User: The target is the phosphonate C-P lyase system protein PhnG from Eubacteriales.

Target sequence: MNRRERTAVLAGARTEEVKDAAKEIRESCEIQILKQPQKTLVMVKVRESVKKSLFYLGEVLATECMVTVNGIKGASVMAGDDFEKCISAAIIDGYLNDASNDHRAVLEKIEKLKEKQEKAREKLNRQLRKSKVNFNVMGEQ

Starting minibinder: QSPYNMSPAQVIRFLDQLEAQLAERGGSEERRRRIREAKRDLSDGAEFYVRFVDPDSPSSRARYVIEIN

In silico complex, binder last:
Amino acid sequence: MNRRERTAVLAGARTEEVKDAAKEIRESCEIQILKQPQKTLVMVKVRESVKKSLFYLGEVLATECMVTVNGIKGASVMAGDDFEKCISAAIIDGYLNDASNDHRAVLEKIEKLKEKQEKAREKLNRQLRKSKVNFNVMGEQ
Amino acid sequence: QSPYNMSPAQVIRFLDQLEAQLAERGGSEERRRRIREAKRDLSDGAEFYVRFVDPDSPSSRARYVIEIN
């Protein structure tokens, strides 16, 4: 599981699940906060196909955090204002950025979260096919 | 070093939140349509870039810019 994949899984997880994955790291590693959890703005633009200019879509409230884990940087930017989730994700990032650490226990927790998210998505898709008329007109058509 | 290794799924989460903000505040229909298109394009493998904005820059209030191609 690469850094992009684990970042996506943690962003989709519940706060308590991310905190649980970070718990043993917090207990066994030296954590220094370089940038405490704080609000930030993320601007989103999309490139137009004809003129190649950037079209402004808006700004999203996010939380950013930066730490070291035994001297190795970890960082997180997450949509919303969940400070505990953001710092926990930054801690996990720093730990997994250090190749000298044993990643197995943390990666196993993240894999379980990924499987949980995939199963929830599959269940929702089955329920939509079984119990709902197709609502293509519900706001996009 | 890139400060954040965002995935297409995480960028879609930012777009979901932006879409919710516009629905609450009554944003333009063109902007809403472009957000839906951008989410579809990202799901289909569209590239995007994340730029870190210098906090001392007078031209921006945002710390990060996501540019979707």

Every structure and outcome here is a computed prediction, with no laboratory measurement behind it.

The first mutant is M6Q/Y64W. Binder M6 hydrogen-bonds through its backbone to target R4, while Y64 touches target T40, V42, E64 and V77 and bonds to M43 and E64. How does it fare?

Model: It scores below the starting design, which remains the baseline. Q6 adds a bond to target V77's backbone. W64 keeps its bonds and adds one to L41, but loses the T40 and V77 contacts. That looser fit may be the cost, though the substitutions cannot be separated.

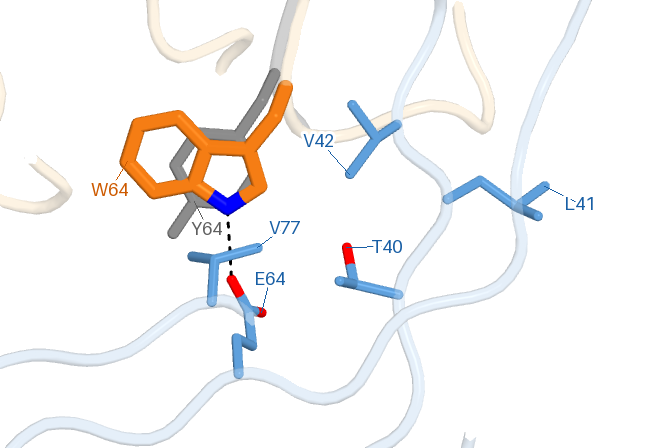
Y64W beside target T40, L41, V42, E64 and V77, with the old side chain gray, the new one orange and the target blue. Throughout, dashed lines are the polar contacts of just the one model drawn; the description keeps to bonds found in a majority of the models.

User: What about P8S/Q17L? P8 grazes target R4, and Q17 lies against target V60 and bonds to G80's backbone.

Model: The modelled interface is essentially unchanged, so the baseline stays. S8 has no lasting contact, and L17 keeps V60 without the G80 bond. Leucine's nonpolar contact may offset the lost bond.

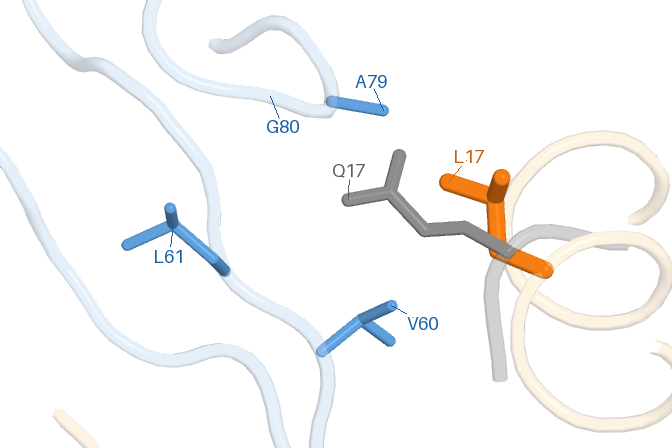
Q17L with target V60, L61, A79 and G80.

User: Next is Y4F/D44E. Y4 rests on target A75, S76 and V77, while D44 has no steady partner.

Model: This mutant scores level with the baseline and is not kept. F4 retains only V77, and E44 finds no partner either. The tyrosine hydroxyl seems dispensable.

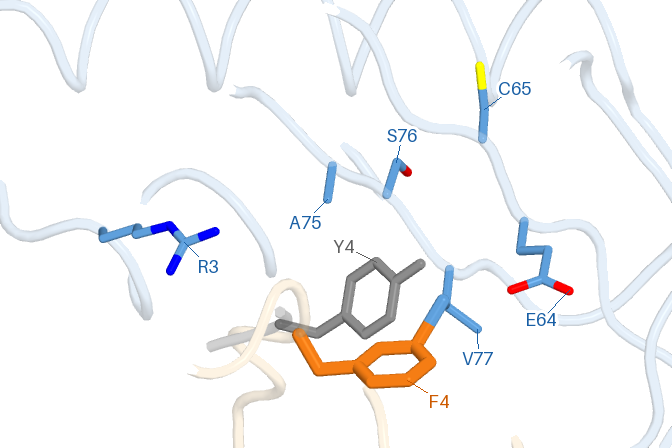
Y4F with target R3, E64, C65, A75, S76 and V77.

User: And N5P/M6Q? N5 touches target R3 and R4, and M6 has its backbone bond to R4.

Model: The modelled interface improves, making this the baseline. P5 has no steady contact, but Q6 both bonds to and leans on R4. Binder P3 now reaches target A75, and Q21 reaches V60. Proline may stiffen the loop usefully, although M6Q could also contribute.

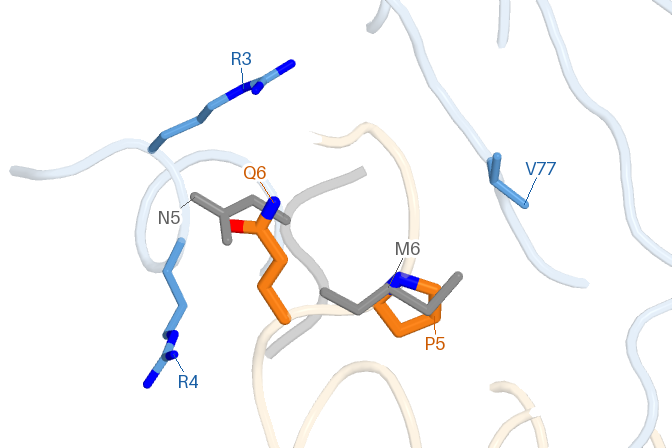
N5P and M6Q with target R3, R4 and V77.

User: What does R31F/Y64E do? R31 touches target L57 and bonds to its backbone. Y64 covers target V42 and V77 and bonds to M43 and E64.

Model: It is a much poorer predicted binder, and the pose shifts. F31 touches F55 and L57 but cannot make arginine's bond. The new glutamate keeps only the backbone bond to M43. A negative charge plausibly suits neither the two valines nor the target's own E64.

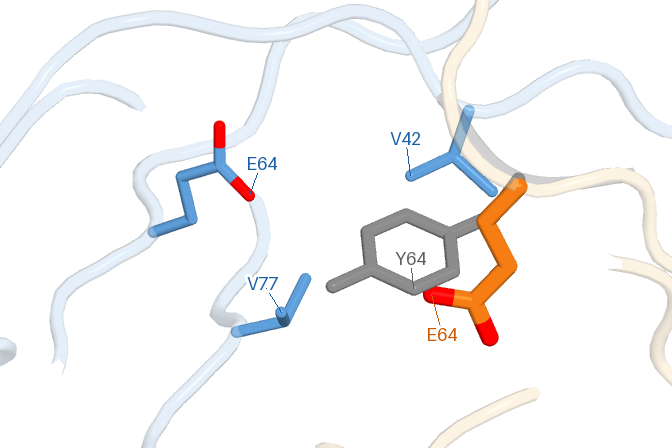
Y64E with target V42, E64 and V77.

User: How about Y4N/L18R? Y4 now just brushes target V77, and L18 sits on target L57, G58 and V60.

Model: The pair is computed to be unfavorable. N4 touches A75 and S76. R18 bonds to L57's backbone and keeps G58, but gives up the nonpolar contacts with L57 and V60, probably a poor trade on this hydrophobic patch.

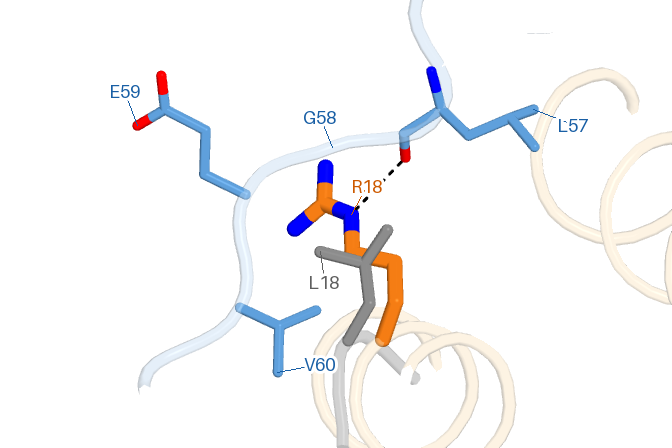
L18R with target L57, G58, E59 and V60.

User: Consider P3E/R34K. P3 touches target A75, while R34 forms a salt bridge with target E48 and lies across F55 and L57.

Model: The modelled interface deteriorates sharply. E3 exchanges A75 for a backbone bond to R3, and K34 keeps all of arginine's partners while adding V46. Binder Q6, R13 and Q21 each lose a contact, but these changes hardly explain so large a drop.

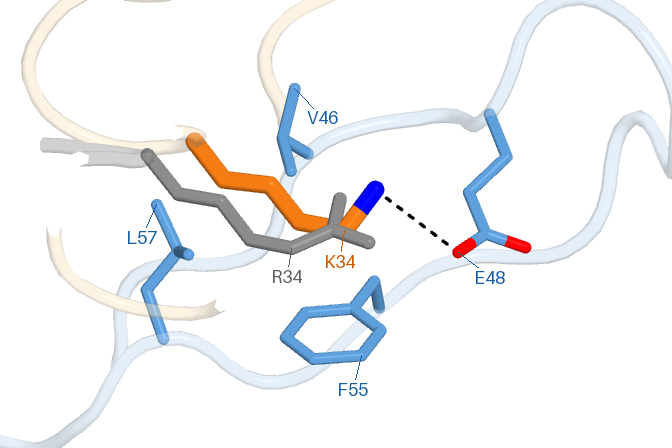
R34K with target V46, E48, F55 and L57.

User: In S7N/Q10L, S7 starts against target R4, and Q10 against target T7 and A8. What happens?

Model: Binding is predicted to be weaker. N7 gains a bond to R4's backbone, but L10 only skims T7, A11 and V77. Binder Q21 also loses V60 and its bond to L61, so the cost may extend along the helix.

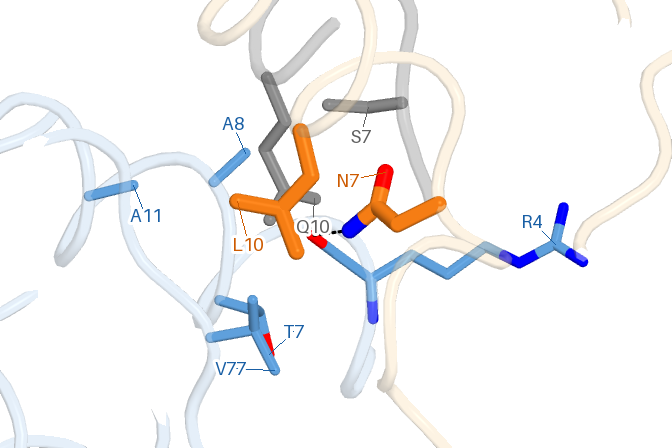
S7N and Q10L with target R4, T7, A8, A11 and V77.

User: And Q17M/Q21H? Q17 touches target V60, A79 and G80. Q21 touches V60 and bonds to the backbones of target E59 and L61.

Model: This scores far below the baseline. M17 preserves all three contacts, whereas H21 holds none. Position 21 is the likelier cause: glutamine's flexible amide can both donate to and accept from the target backbone, an arrangement histidine's ring may be unable to match.

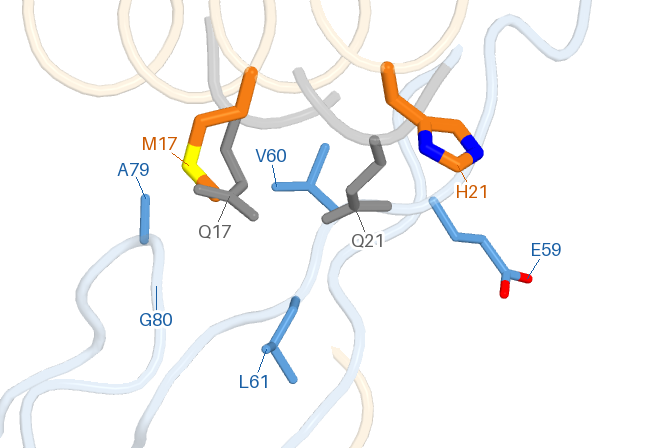
Q17M and Q21H with target E59, V60, L61, A79 and G80.

User: What about L15V/R31Y? L15 lightly contacts target V44 and L57, and R31 touches and bonds to L57.

Model: The mutant is a poorer predicted binder. The shorter V15 loses touch with the target, and Y31 lies on F55 and L57 without the backbone bond. As with F31, an aromatic ring may not compensate for that bond.

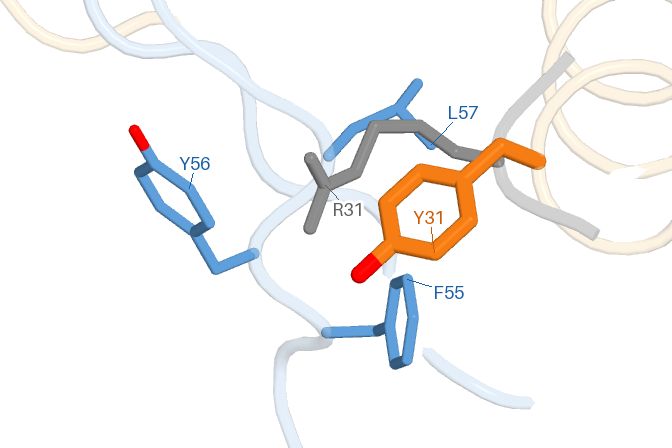
R31Y with target F55, Y56 and L57.

User: Next comes Q17E/V65A. Q17 meets target V60, A79 and G80, and V65 rests on target M43.

Model: The modelled interface deteriorates. E17 keeps only V60, A65 scarcely reaches M43, and binder Q21 loses both backbone bonds. Either a charge beside nonpolar residues or the smaller side chain at 65 could be responsible.

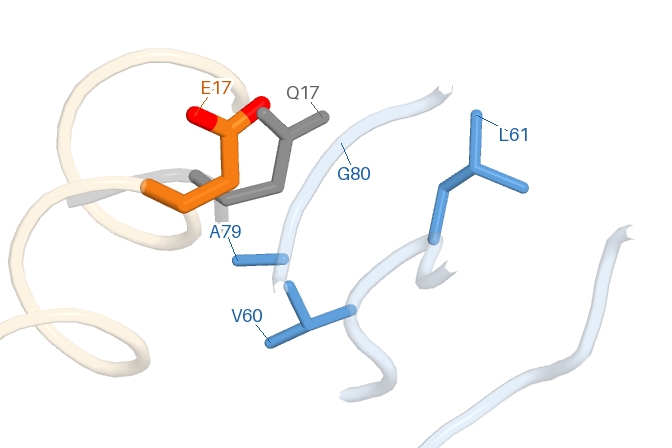
Q17E with target V60, L61, A79 and G80.

User: How does Y4F/S57E compare? Y4 brushes target V77, and binder S57 has no stable contact.

Model: It is predicted to bind more tightly and becomes the baseline. F4 settles on V42 and V77, E57 forms a salt bridge with target K45, and binder E67 gains one with target R47. Y4F was in a neutral pair earlier, so charge pairing is an appealing explanation, though the surrounding loop has changed since then.

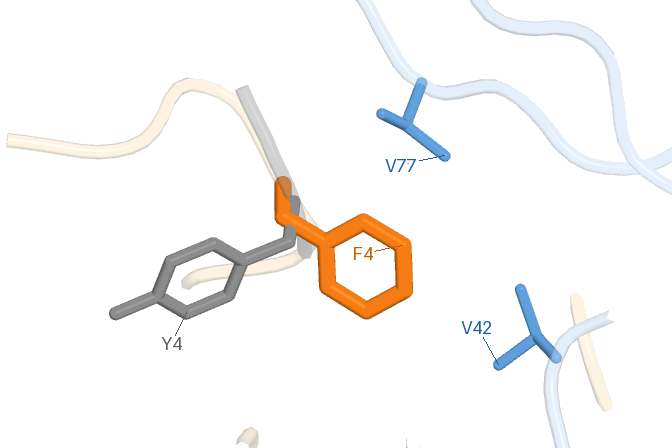
Y4F with target V42 and V77.

User: And A38V/A46K? A38 is just within reach of target V46, while binder A46 has no steady partner.

Model: There is no appreciable change in the prediction, and the baseline stands. V38 meets target V46 more fully and K46 stays unengaged. Binder R31 stops leaning on L57, perhaps cancelling any gain.

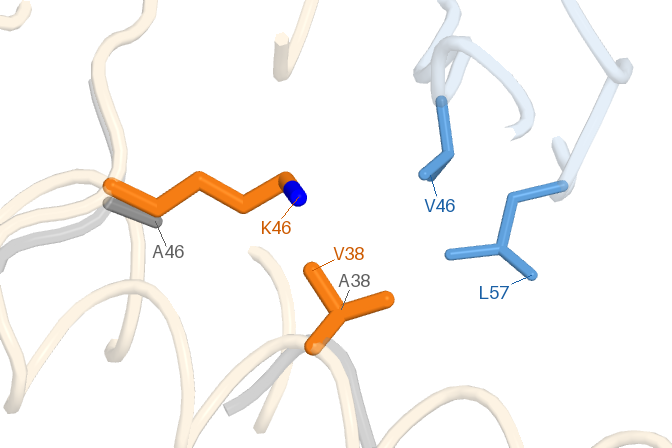
A38V and A46K with target V46 and L57.

User: What of Q10Y/I35W? Q10 touches target T7 and A8, and I35 touches target L57.

Model: Together they are computed to be unfavorable. Y10 adds A11 and a bond to V77's backbone, but W35 makes only glancing contact with L57, and binder R34 loses that residue. Tryptophan may be too bulky there.

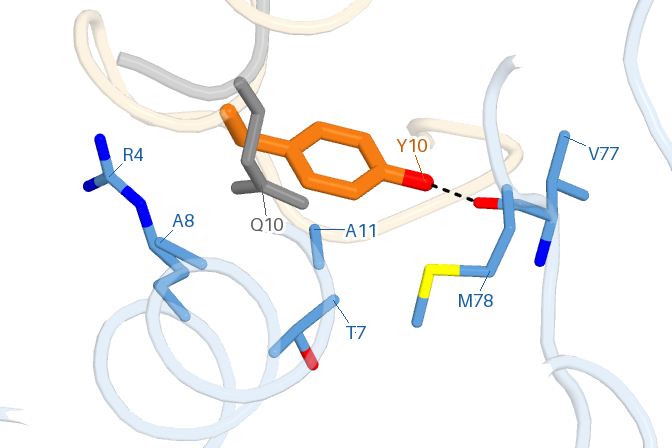
Q10Y with target R4, T7, A8, A11, V77 and M78.

User: In P58A/I66L, P58 has no lasting contact, while I66 touches target V42 and pairs its backbone with M43 and K45. What is the result?

Model: Predicted binding is much weaker. A58 remains unengaged, and L66 keeps the backbone bonds but moves from V42 to V44. Isoleucine's β-branched shape may suit this strand better, or proline may have braced the preceding loop.

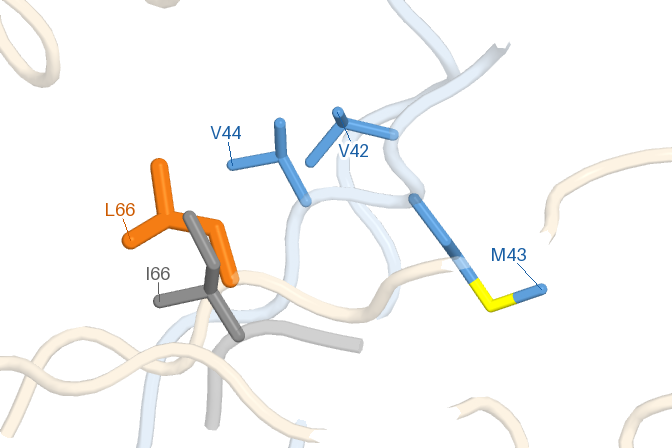
I66L with target V42, M43 and V44.

User: How about Q17L/Y64W? Q17 touches target V60, A79 and G80. Y64 touches target V42 and bonds to M43 and E64.

Model: This scores above the baseline and replaces it. L17 rests on V60 and A79, while W64 keeps both bonds and spans V42 and V77. Each substitution appeared earlier in a mutant that brought no gain, so context seems to matter. Tryptophan now reaches V77, as it did not before, possibly helped by the altered N-terminal loop.

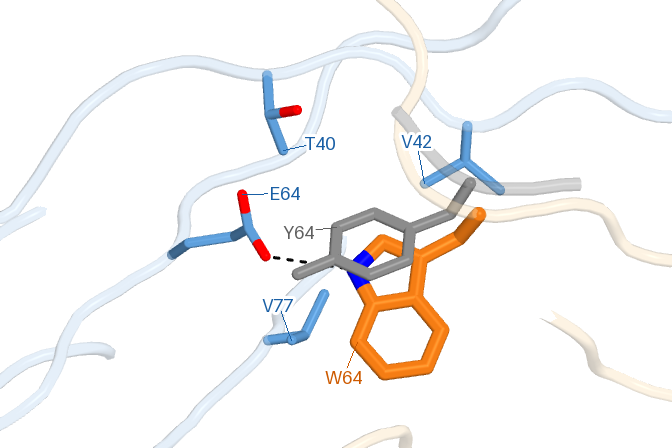
Y64W with target T40, V42, E64 and V77.

User: What does F14A/Q21H do? F14 lies on target V42, V60 and A79, and Q21 bonds to the backbones of target E59 and L61.

Model: It is computed to be strongly unfavorable. A14 only grazes V60 and A79, and H21 again has no steady contact. Removing the ring probably leaves a hydrophobic gap, but the lost glutamine bonds could matter too.

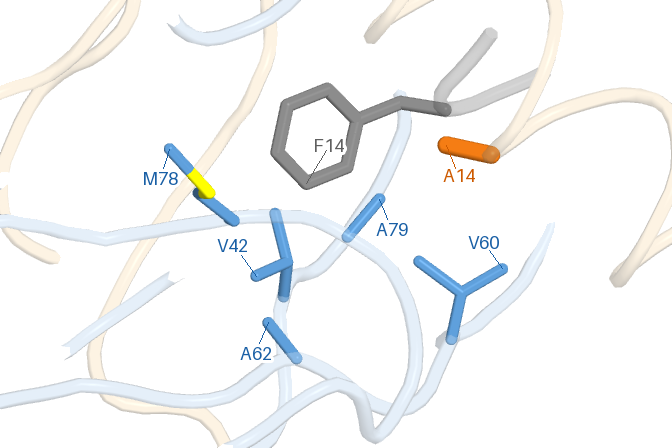
F14A with target V42, V60, A62, M78 and A79.

User: And F14L/I68R? F14 has those same three partners, while I68 touches target V46 and pairs its backbone with K45 and R47.

Model: The mutant scores far below the baseline, and no reliable binding arrangement emerges, so its contacts cannot be read. Leucine may underfill the ring's space, and arginine would bring a positive charge near target K45 and R47, but both ideas are conjecture.

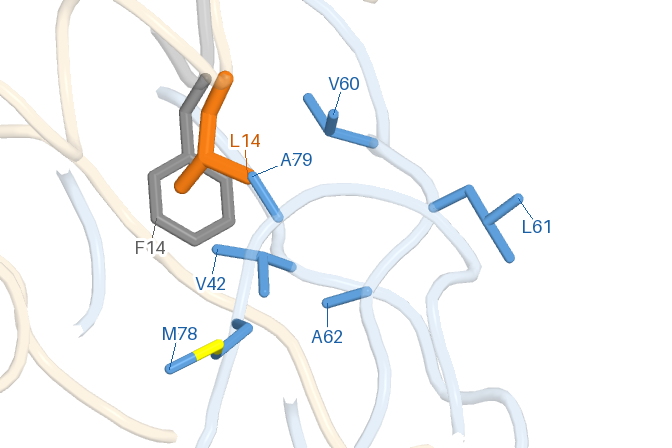
F14L, laid onto the earlier design's pose, with target V42, V60, L61, A62, M78 and A79.

User: What about F14A/V65M? F14 covers target V42, V60 and A79, and V65 touches target M43 and K45.

Model: Again the modelled interface deteriorates greatly. M65 keeps both partners, while A14 retains only V60. All three mutants lacking F14 fall steeply, which suggests its ring is important, although it is never changed alone.

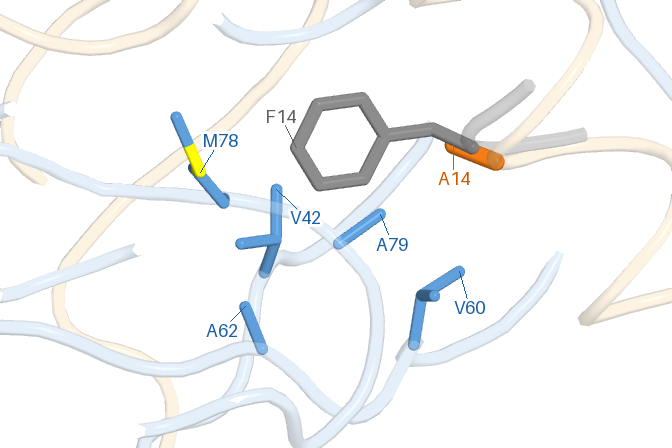
F14A with target V42, V60, A62, M78 and A79.

User: Which design is best overall?

Model: The one carrying Y4F/N5P/M6Q/Q17L/S57E/Y64W. It is a far better predicted binder than the start, with a confidently modelled interface.

Its sequence is: QSPFPQSPAQVIRFLDLLEAQLAERGGSEERRRRIREAKRDLSDGAEFYVRFVDPDEPSSRARWVIEIN

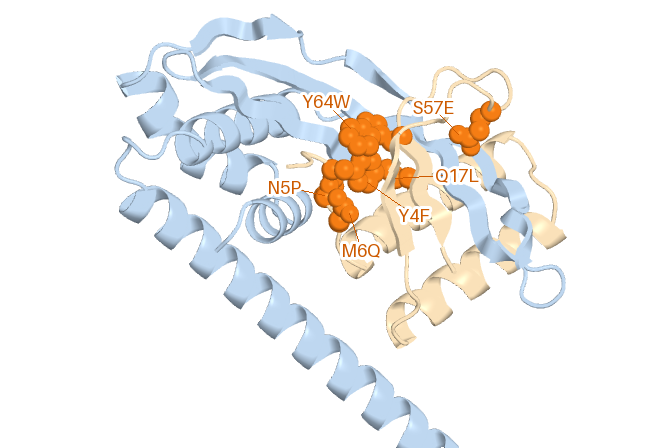
The final complex, with the target pale blue, the binder pale orange and the side chains that differ from the start as orange spheres.

User: What does this target want from a binder?

Model: The predictions favor a binder strand, residues 63 to 68, that pairs with the backbone of target L41, M43, K45 and R47. Its preferred side chains are an aromatic at 64 that can also bond to target E64, valine at 65 and isoleucines at 66 and 68.

Alongside it, they favor nonpolar cover for target V42, L57, V60, V77 and A79, supplied by binder F4, F14, L17, L18 and W64, with proline and glutamine at 5 and 6 in the N-terminal loop. Around that core, binder Q21 and R31 bond to exposed target backbone, R34 pairs with target E48, and binder E57 and E67 answer target K45 and R47.

Because the substitutions come in pairs, individual effects are inferred. The predictions argue against shrinking binder F14, placing charges at 17, 18 or 64, adding bulk at 35, and giving up the hydrogen bonds at 21 or 31. Even conservative swaps such as R34K and I66L occur in strongly unfavorable mutants, so similar chemistry is no guarantee of a similar fit.